Scientist: What is the target, and where does the binder sit?

Colleague: It is a carrier domain-containing protein from Candidatus Uhrbacteria, possibly just one domain of it. The site spans helices and loops, with many acidic side chains around a few hydrophobic ones.

Scientist: The target sequence is: MVTRQKLVVELIELICTTLHLEDDKDFKIIETTGLFTDIGIDSLDEADLAMAIEERFGISVRTDEIPKASETTVSNLVDLVMAKLATKTS

The starting design, an 89-residue minibinder, is: SDEEIKKYQKAVYEELKKVFEEYAKIFKERGLKDKRLQKILEALRLYVEALKELAEDPEVDEKSVKKFRRYKLRALDYKEMFEEELAKQ

Folding the sequences together gives this model.
Amino acid sequence: MVTRQKLVVELIELICTTLHLEDDKDFKIIETTGLFTDIGIDSLDEADLAMAIEERFGISVRTDEIPKASETTVSNLVDLVMAKLATKTS
Amino acid sequence: SDEEIKKYQKAVYEELKKVFEEYAKIFKERGLKDKRLQKILEALRLYVEALKELAEDPEVDEKSVKKFRRYKLRALDYKEMFEEELAKQ
């Protein structure tokens, strides 16, 4: 059973490794970190994250399902993955 | 300098373009139909195109330099993934 807290940790780790963000010592990713405003992801980054999420969690994520609002945060992505996992384990 | 950065970025793009063209040729010539290899090759192609666009952009700032580095590393990841997956064929 995946708790939200555990998923936050796993997803932050996945974002960092997928996008090669480990080298940026001045930048810490937390739940409130903006995907677009802080990390600065673009459409290629979104596609990579979707694929990494699908591979890690065994769920289907299309890039058009990732929230596109400029204020979108890591928390919003966690909520998407939680929702997908809930429908997977019925 | 900015000039040295753009020269480096162009060289990286051109080298990775060669890698993609070689791997695309291997995929085609061996008649491979593996969907995972196909996805890896397509991802490599997209990152090579993104690197081209970044290298051709005259703008040089910290954000664009970091983005080029990330995309270079992702392209290298897909290059390695293709090689590993191809070895299983």
């Amino acid at each position: 059973m995946v708790t939200r807290q555990k998923l936050v940790v796993e997803l932050i780790e996945l974002i960092c490794t997928t996008l090669h963000l480990e080298d940026d010592k001045d930048f810490k990713i937390i739940e409130t970190t903006g995907l677009f405003t802080d990390i600065g992801i673009d459409s290629l980054d979104e596609a990579d994250l979707a694929m990494a999420i699908e591979e890690r969690f065994g769920i289907s994520v299309r890039t058009d399902e990732i929230p596109k609002a400029s204020e979108t945060t890591v928390s919003n992505l966690v909520d998407l993955v939680m929702a997908k996992l809930a429908t997977k384990t019925s | 300098s900015d000039e040295e950065i753009k020269k480096y970025q162009k060289a990286v793009y051109e080298e990775l373009k060669k890698v993609f063209e070689e791997y695309a040729k291997i995929f085609k010539e061996r008649g491979l139909k593996d969907k995972r290899l196909q996805k890896i090759l397509e991802a490599l192609r997209l990152y090579v195109e993104a690197l081209k666009e970044l290298a051709e952009d005259p703008e040089v700032d910290e954000k664009s330099v970091k983005k080029f580095r990330r995309y270079k590393l992702r392209a290298l990841d897909y290059k390695e993934m293709f090689e590993e997956e191809l070895a299983k064929q």

How do they meet?

Colleague: The binder's second and third helices face the target. All structures and outcomes here are computed rather than measured, with each change judged by how a model rates the predicted interface.

Scientist: The first round is A43L, at a helix 2 alanine with no stable target contact. What happens?

Colleague: A large predicted gain, so the change stays. The leucine rests against target D48 and M51, and binder K39 now meets M51 too. The longer hydrophobic side chain probably fills space that alanine leaves empty.

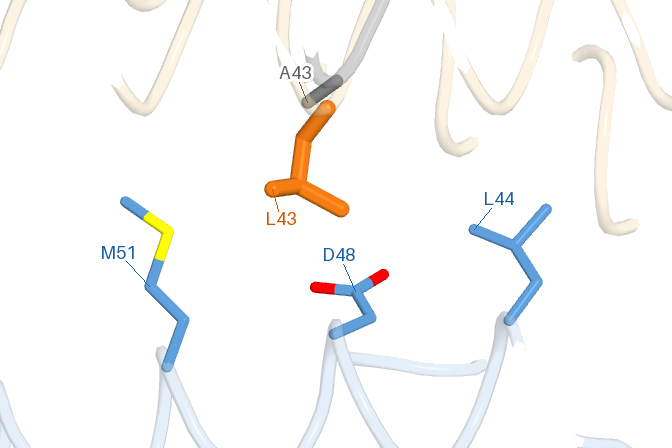
A43L near target L44, D48 and M51, with the old side chain gray, the new one orange and target residues blue. Dashes in these pictures mark polar contacts in a single prediction; some don't hold up in repeat predictions, and the text doesn't count them.

Scientist: Binder L46, on the same helix, lies against target L44. What does L46M do?

Colleague: The prediction hardly moves, so leucine stays. Methionine touches the same residue, suggesting that either hydrophobic side chain can cover it.

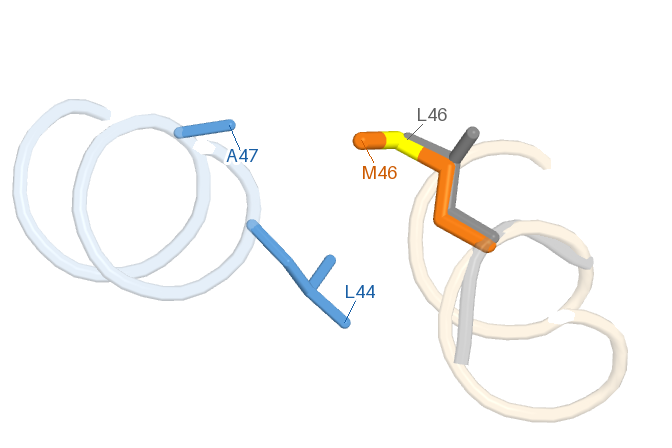
L46M beside target L44 and A47.

Scientist: And Y47H? That helix 2 tyrosine touches target L44 and D48 and hydrogen-bonds to D48.

Colleague: It brings a predicted gain and joins A43L in the best design so far. Histidine keeps the L44 contact and the hydrogen bond. Binder R70 now leans on target H20 and binder R74 on target D48, though binder L43, R74 and Y78 give up other contacts. The smaller ring may let its neighbors settle better.

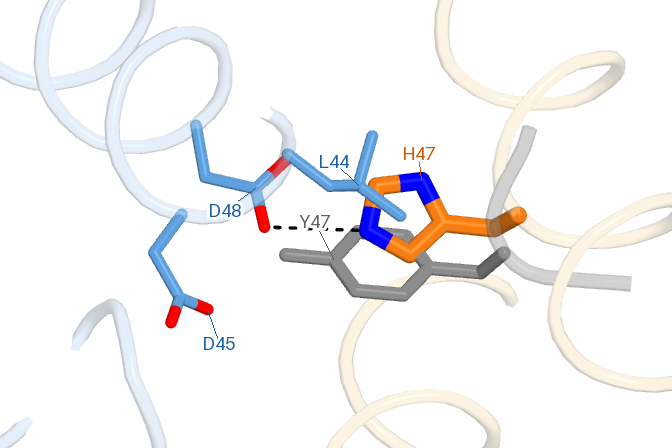
Y47H with target L44, D45 and D48.

Scientist: What about H47I, replacing the histidine that touches target L44 and bonds to D48?

Colleague: The predicted loss is large, and histidine remains. Isoleucine makes no lasting contact and the binder shifts: its Y13 reaches target S43 and L44, and its F20 target A47, while its R36 and K39 lose their partners. Removing the hydrogen bond may take away an anchor for the original placement.

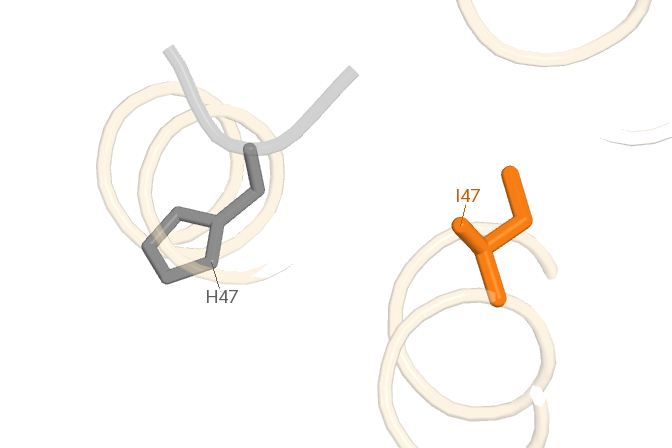
H47I, with the old binder laid onto the new pose and no target residue near enough to draw.

Scientist: In helix 2, binder L46 rests on target L44, which binder A50 only grazes. How does L46I+A50L fare?

Colleague: The pair gives a predicted loss and is dropped. Both new side chains touch target L44, while binder R70 leaves target H20. Crowding or isoleucine's branching could be responsible, but this round cannot separate the changes.

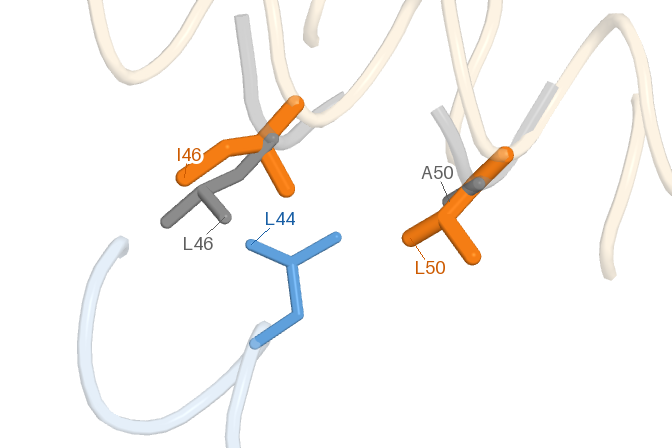
L46I+A50L around target L44.

Scientist: Binder R70, in helix 3, bonds to the backbone of target L19, lies against H20 and forms a salt bridge with D45. What comes of R70Q?

Colleague: Essentially no predicted change, and arginine stays. Glutamine only brushes target L19, H20 and L21, but binder K66 gains a salt bridge to target D24, which may compensate.

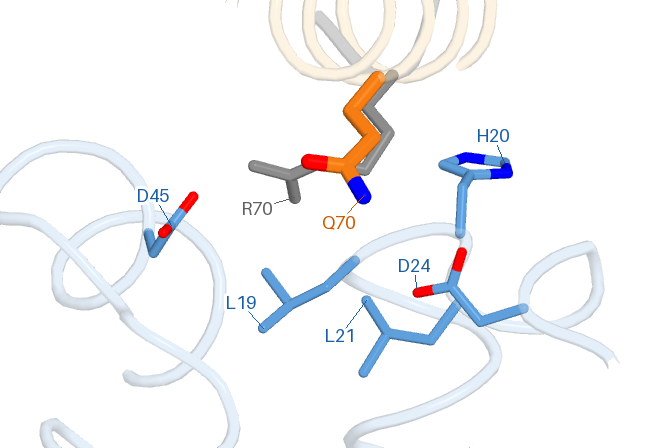
R70Q among target L19, H20, L21, D24 and D45.

Scientist: One turn along, binder R74 presses on target D48 and pairs with its charge. What does R74E do?

Colleague: The prediction is about level, so the change is not kept. Glutamate puts a negative charge near target D45 and D48, and binder R70 loses its contact with target H20. Like charges should repel, so the contacts don't explain this tolerance.

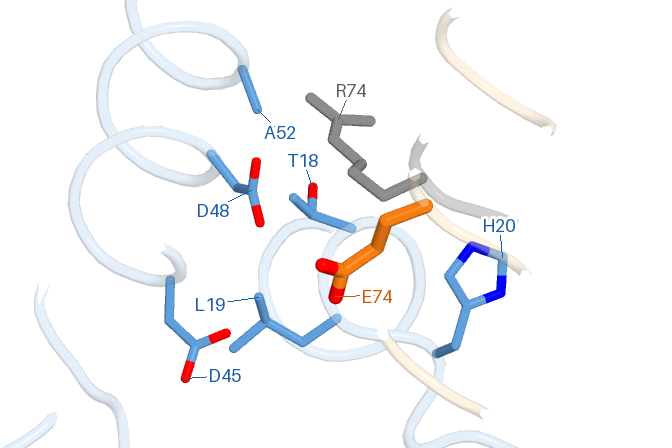
R74E with target T18, L19, H20, D45, D48 and A52.

Scientist: In the best design so far, binder L43 touches target A47 and M51. What about L43V?

Colleague: That is a predicted loss, leaving leucine in place. Valine just skims target D48, and binder R70 comes away from target H20. Like alanine, valine seems too short to reach across this patch.

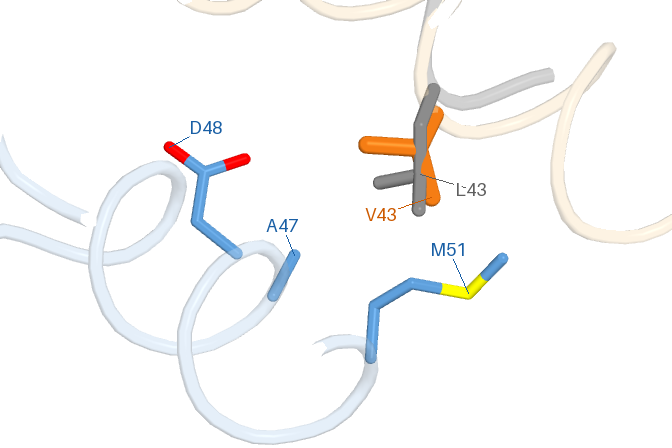
L43V facing target A47, D48 and M51.

Scientist: Binder Y78, in helix 3, sits against target D48 and hydrogen-bonds to it. How does Y78W compare?

Colleague: It comes out as a predicted loss and is discarded. Tryptophan keeps both interactions and adds contact with target M51, so the contacts offer no clear reason. The larger ring may fit less comfortably.

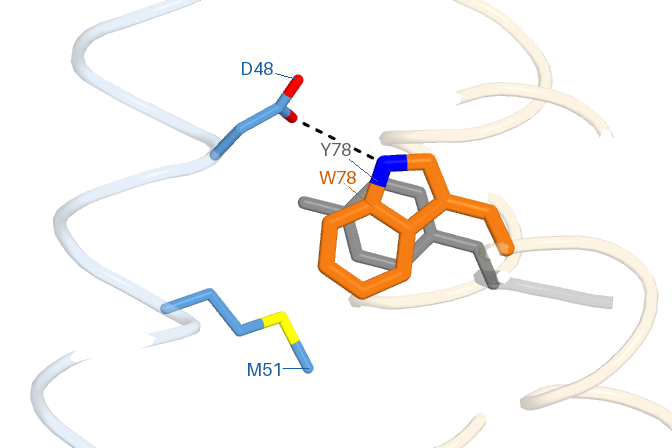
Y78W beside target D48 and M51.

Scientist: Also in helix 3, binder L73 touches target H20, and binder D77 hydrogen-bonds to it. What follows from L73F+D77A?

Colleague: A predicted loss, so neither is kept. Phenylalanine still meets target H20, alanine has no stable partner, and binder R70 adds contact with target L19. The missing hydrogen bond is a plausible cause, but so is the bulkier ring.

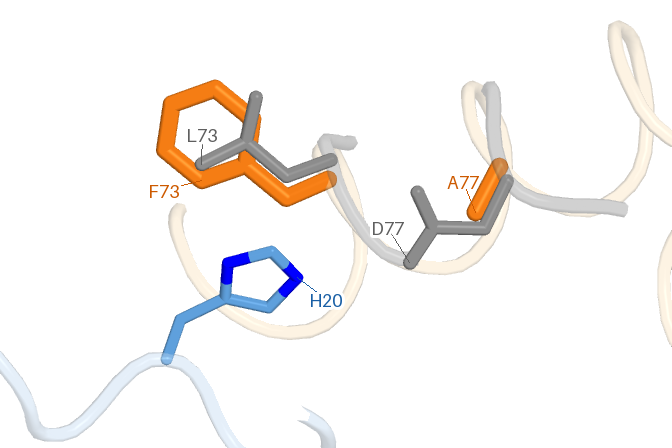
L73F+D77A around target H20.

Scientist: And Y78R, in place of the tyrosine that touches and bonds to target D48?

Colleague: Arginine brings a predicted loss, so tyrosine stays. It forms a salt bridge with target D48, but binder R70 loses its contact with target H20 and its bridge to D45. Since tryptophan also falls short, tyrosine's size and shape may matter beyond simply bonding to the aspartate.

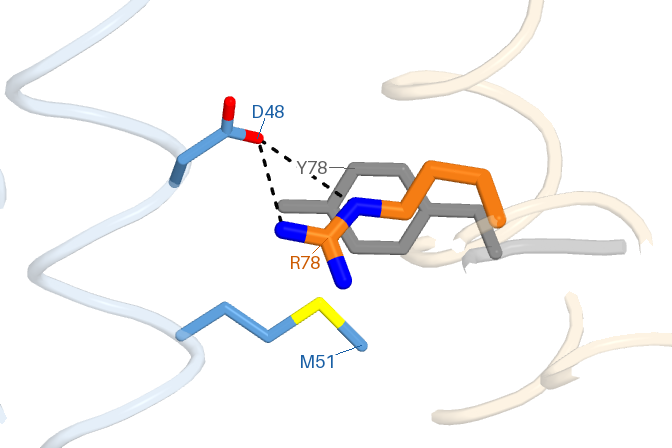
Y78R with target D48 and M51.

Scientist: What about L46M+L73A? Those binder leucines touch target L44 and H20, respectively.

Colleague: Neither a gain nor a loss is predicted, and both leucines remain. The replacements keep those partners. Binder R70 moves from target H20 to L21, and binder K67 loses its salt bridge to target D42. With L46M also neutral alone, position 73 appears not to need a large side chain.

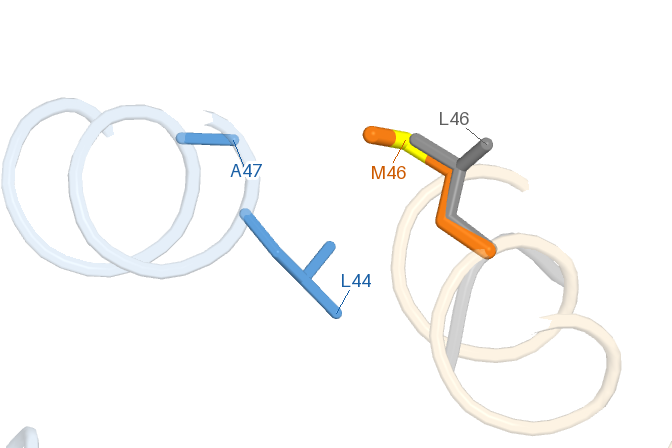
L46M, from L46M+L73A, near target L44 and A47.

Scientist: Binder R36, in helix 2, forms a salt bridge with target E55. What does R36P do?

Colleague: It leaves the prediction much the same and is not adopted. Proline has no lasting target contact, while binder K66 pairs with target D24 and binder R70 touches target L19. The original bridge may contribute little, or these contacts may offset its removal.

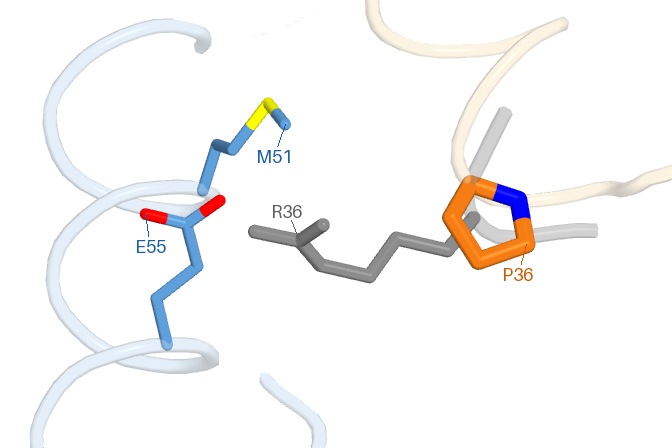
R36P with target M51 and E55.

Scientist: Binder H47 touches target L44 and bonds to D48, which is also binder R74's salt bridge partner. How does H47R+R74Q fare?

Colleague: A large loss is predicted, and the pair is dropped. The new arginine touches target L44, bonds to its backbone and bridges to D45 and D48, while glutamine hydrogen-bonds to both aspartates. However, binder K39, R70 and Y71 lose contact with target M51, H20 and L44, respectively. The new polar network may come at the expense of close fit, though neither change can be blamed alone.

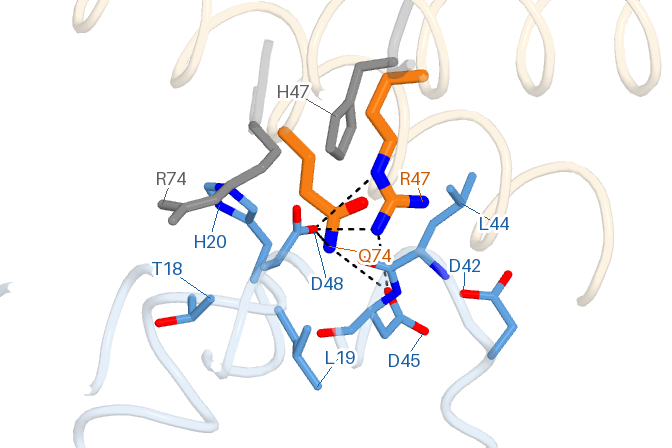
H47R+R74Q among target T18, L19, H20, D42, L44, D45 and D48.

Scientist: In helix 2, binder K35 has no stable target contact, and binder L43 lies on target A47 and M51. What about K35E+L43M?

Colleague: Together they give a predicted gain and enter the best design so far. Glutamate has no stable partner either, while methionine rests on target A47 and D48. Binder R69 settles against target D23 and binder Y78 against target M51, although binder K39 loses a salt bridge to target E54. Flexible methionine may fit better, but a charge effect from K35E cannot be excluded.

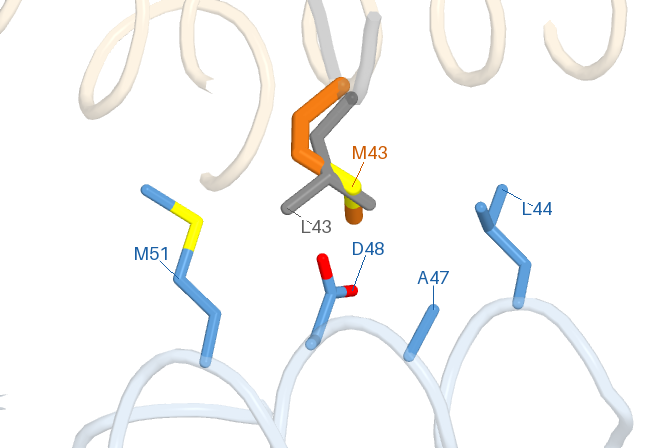
L43M, from K35E+L43M, with target L44, A47, D48 and M51.

Scientist: Binder R74 still touches target D48 and forms its salt bridge. What happens with R74W?

Colleague: The result is a large predicted loss, so arginine stays. Tryptophan touches target T18 and D48 and bonds to the T18 backbone. Binder R69 no longer rests on target D23, and binder R70 and D77 lose their hydrogen bonds to target L19 and H20. Because glutamate is tolerated here, the rigid bulk is a likelier cause than the missing positive charge.

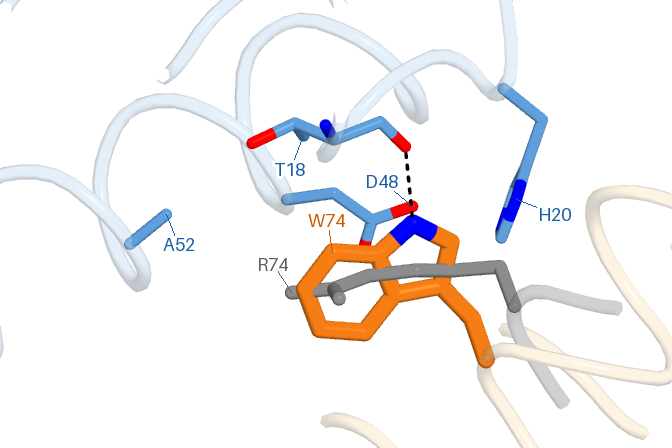
R74W near target T18, H20, D48 and A52.

Scientist: And H47L+R69H? Binder H47 touches target L44 and bonds to D48, while binder R69, in helix 3, lies against target D23 in a salt bridge.

Colleague: That pair shows a large predicted loss and is set aside. Leucine keeps the contact with target L44 but cannot make the hydrogen bond, and the new histidine has no stable partner. Binder K39 regains its bridge to target E54. Either change could be responsible, although H47I also points to the value of that hydrogen bond.

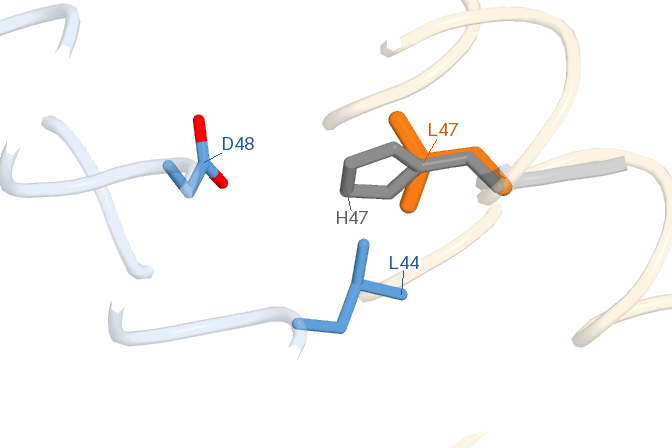
H47L, from H47L+R69H, beside target L44 and D48.

Scientist: Which design is best overall?

Colleague: The one carrying K35E+A43M+Y47H, a large predicted gain over the start, with a confidently modelled interface. Its sequence is: SDEEIKKYQKAVYEELKKVFEEYAKIFKERGLKDERLQKILEMLRLHVEALKELAEDPEVDEKSVKKFRRYKLRALDYKEMFEEELAKQ

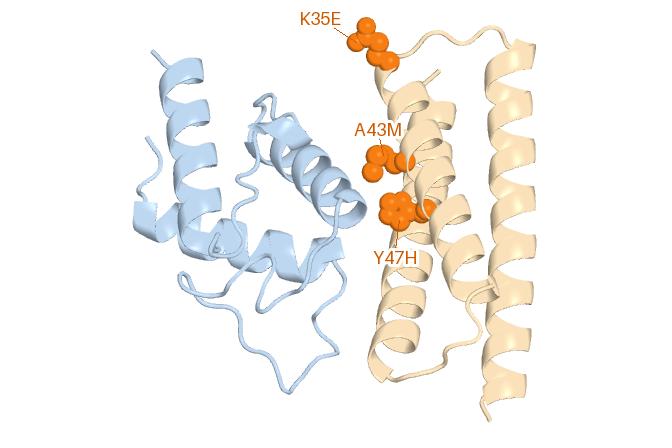
The final complex, with the target pale blue, the binder pale orange and the side chains of K35E+A43M+Y47H as orange spheres.

Scientist: So what does this target want from a binder?

Colleague: The predictions favor a close fit around target L44, A47, D48 and M51. At binder position 43, that means a long hydrophobic side chain: leucine over alanine or valine, or methionine, seen only alongside K35E. At 47 they favor a compact hydrogen-bonding ring, histidine ahead of tyrosine, and at 78 tyrosine over tryptophan or arginine. Leucine or methionine at 46 covers target L44.

Around that center, binder K67, R69, R70, Y71 and R74 meet the target's aspartates, and binder D77 bonds to target H20. Individual salt bridges seem less decisive, since those at binder positions 36, 70 and 74 can each go with little predicted effect.

The predictions argue against aliphatic side chains at binder position 47 and tryptophan at 74, and against the pairs L46I+A50L, L73F+D77A and H47R+R74Q. Even on this acidic site, they favor side chains that fit with their neighbors over ones that merely add a salt bridge.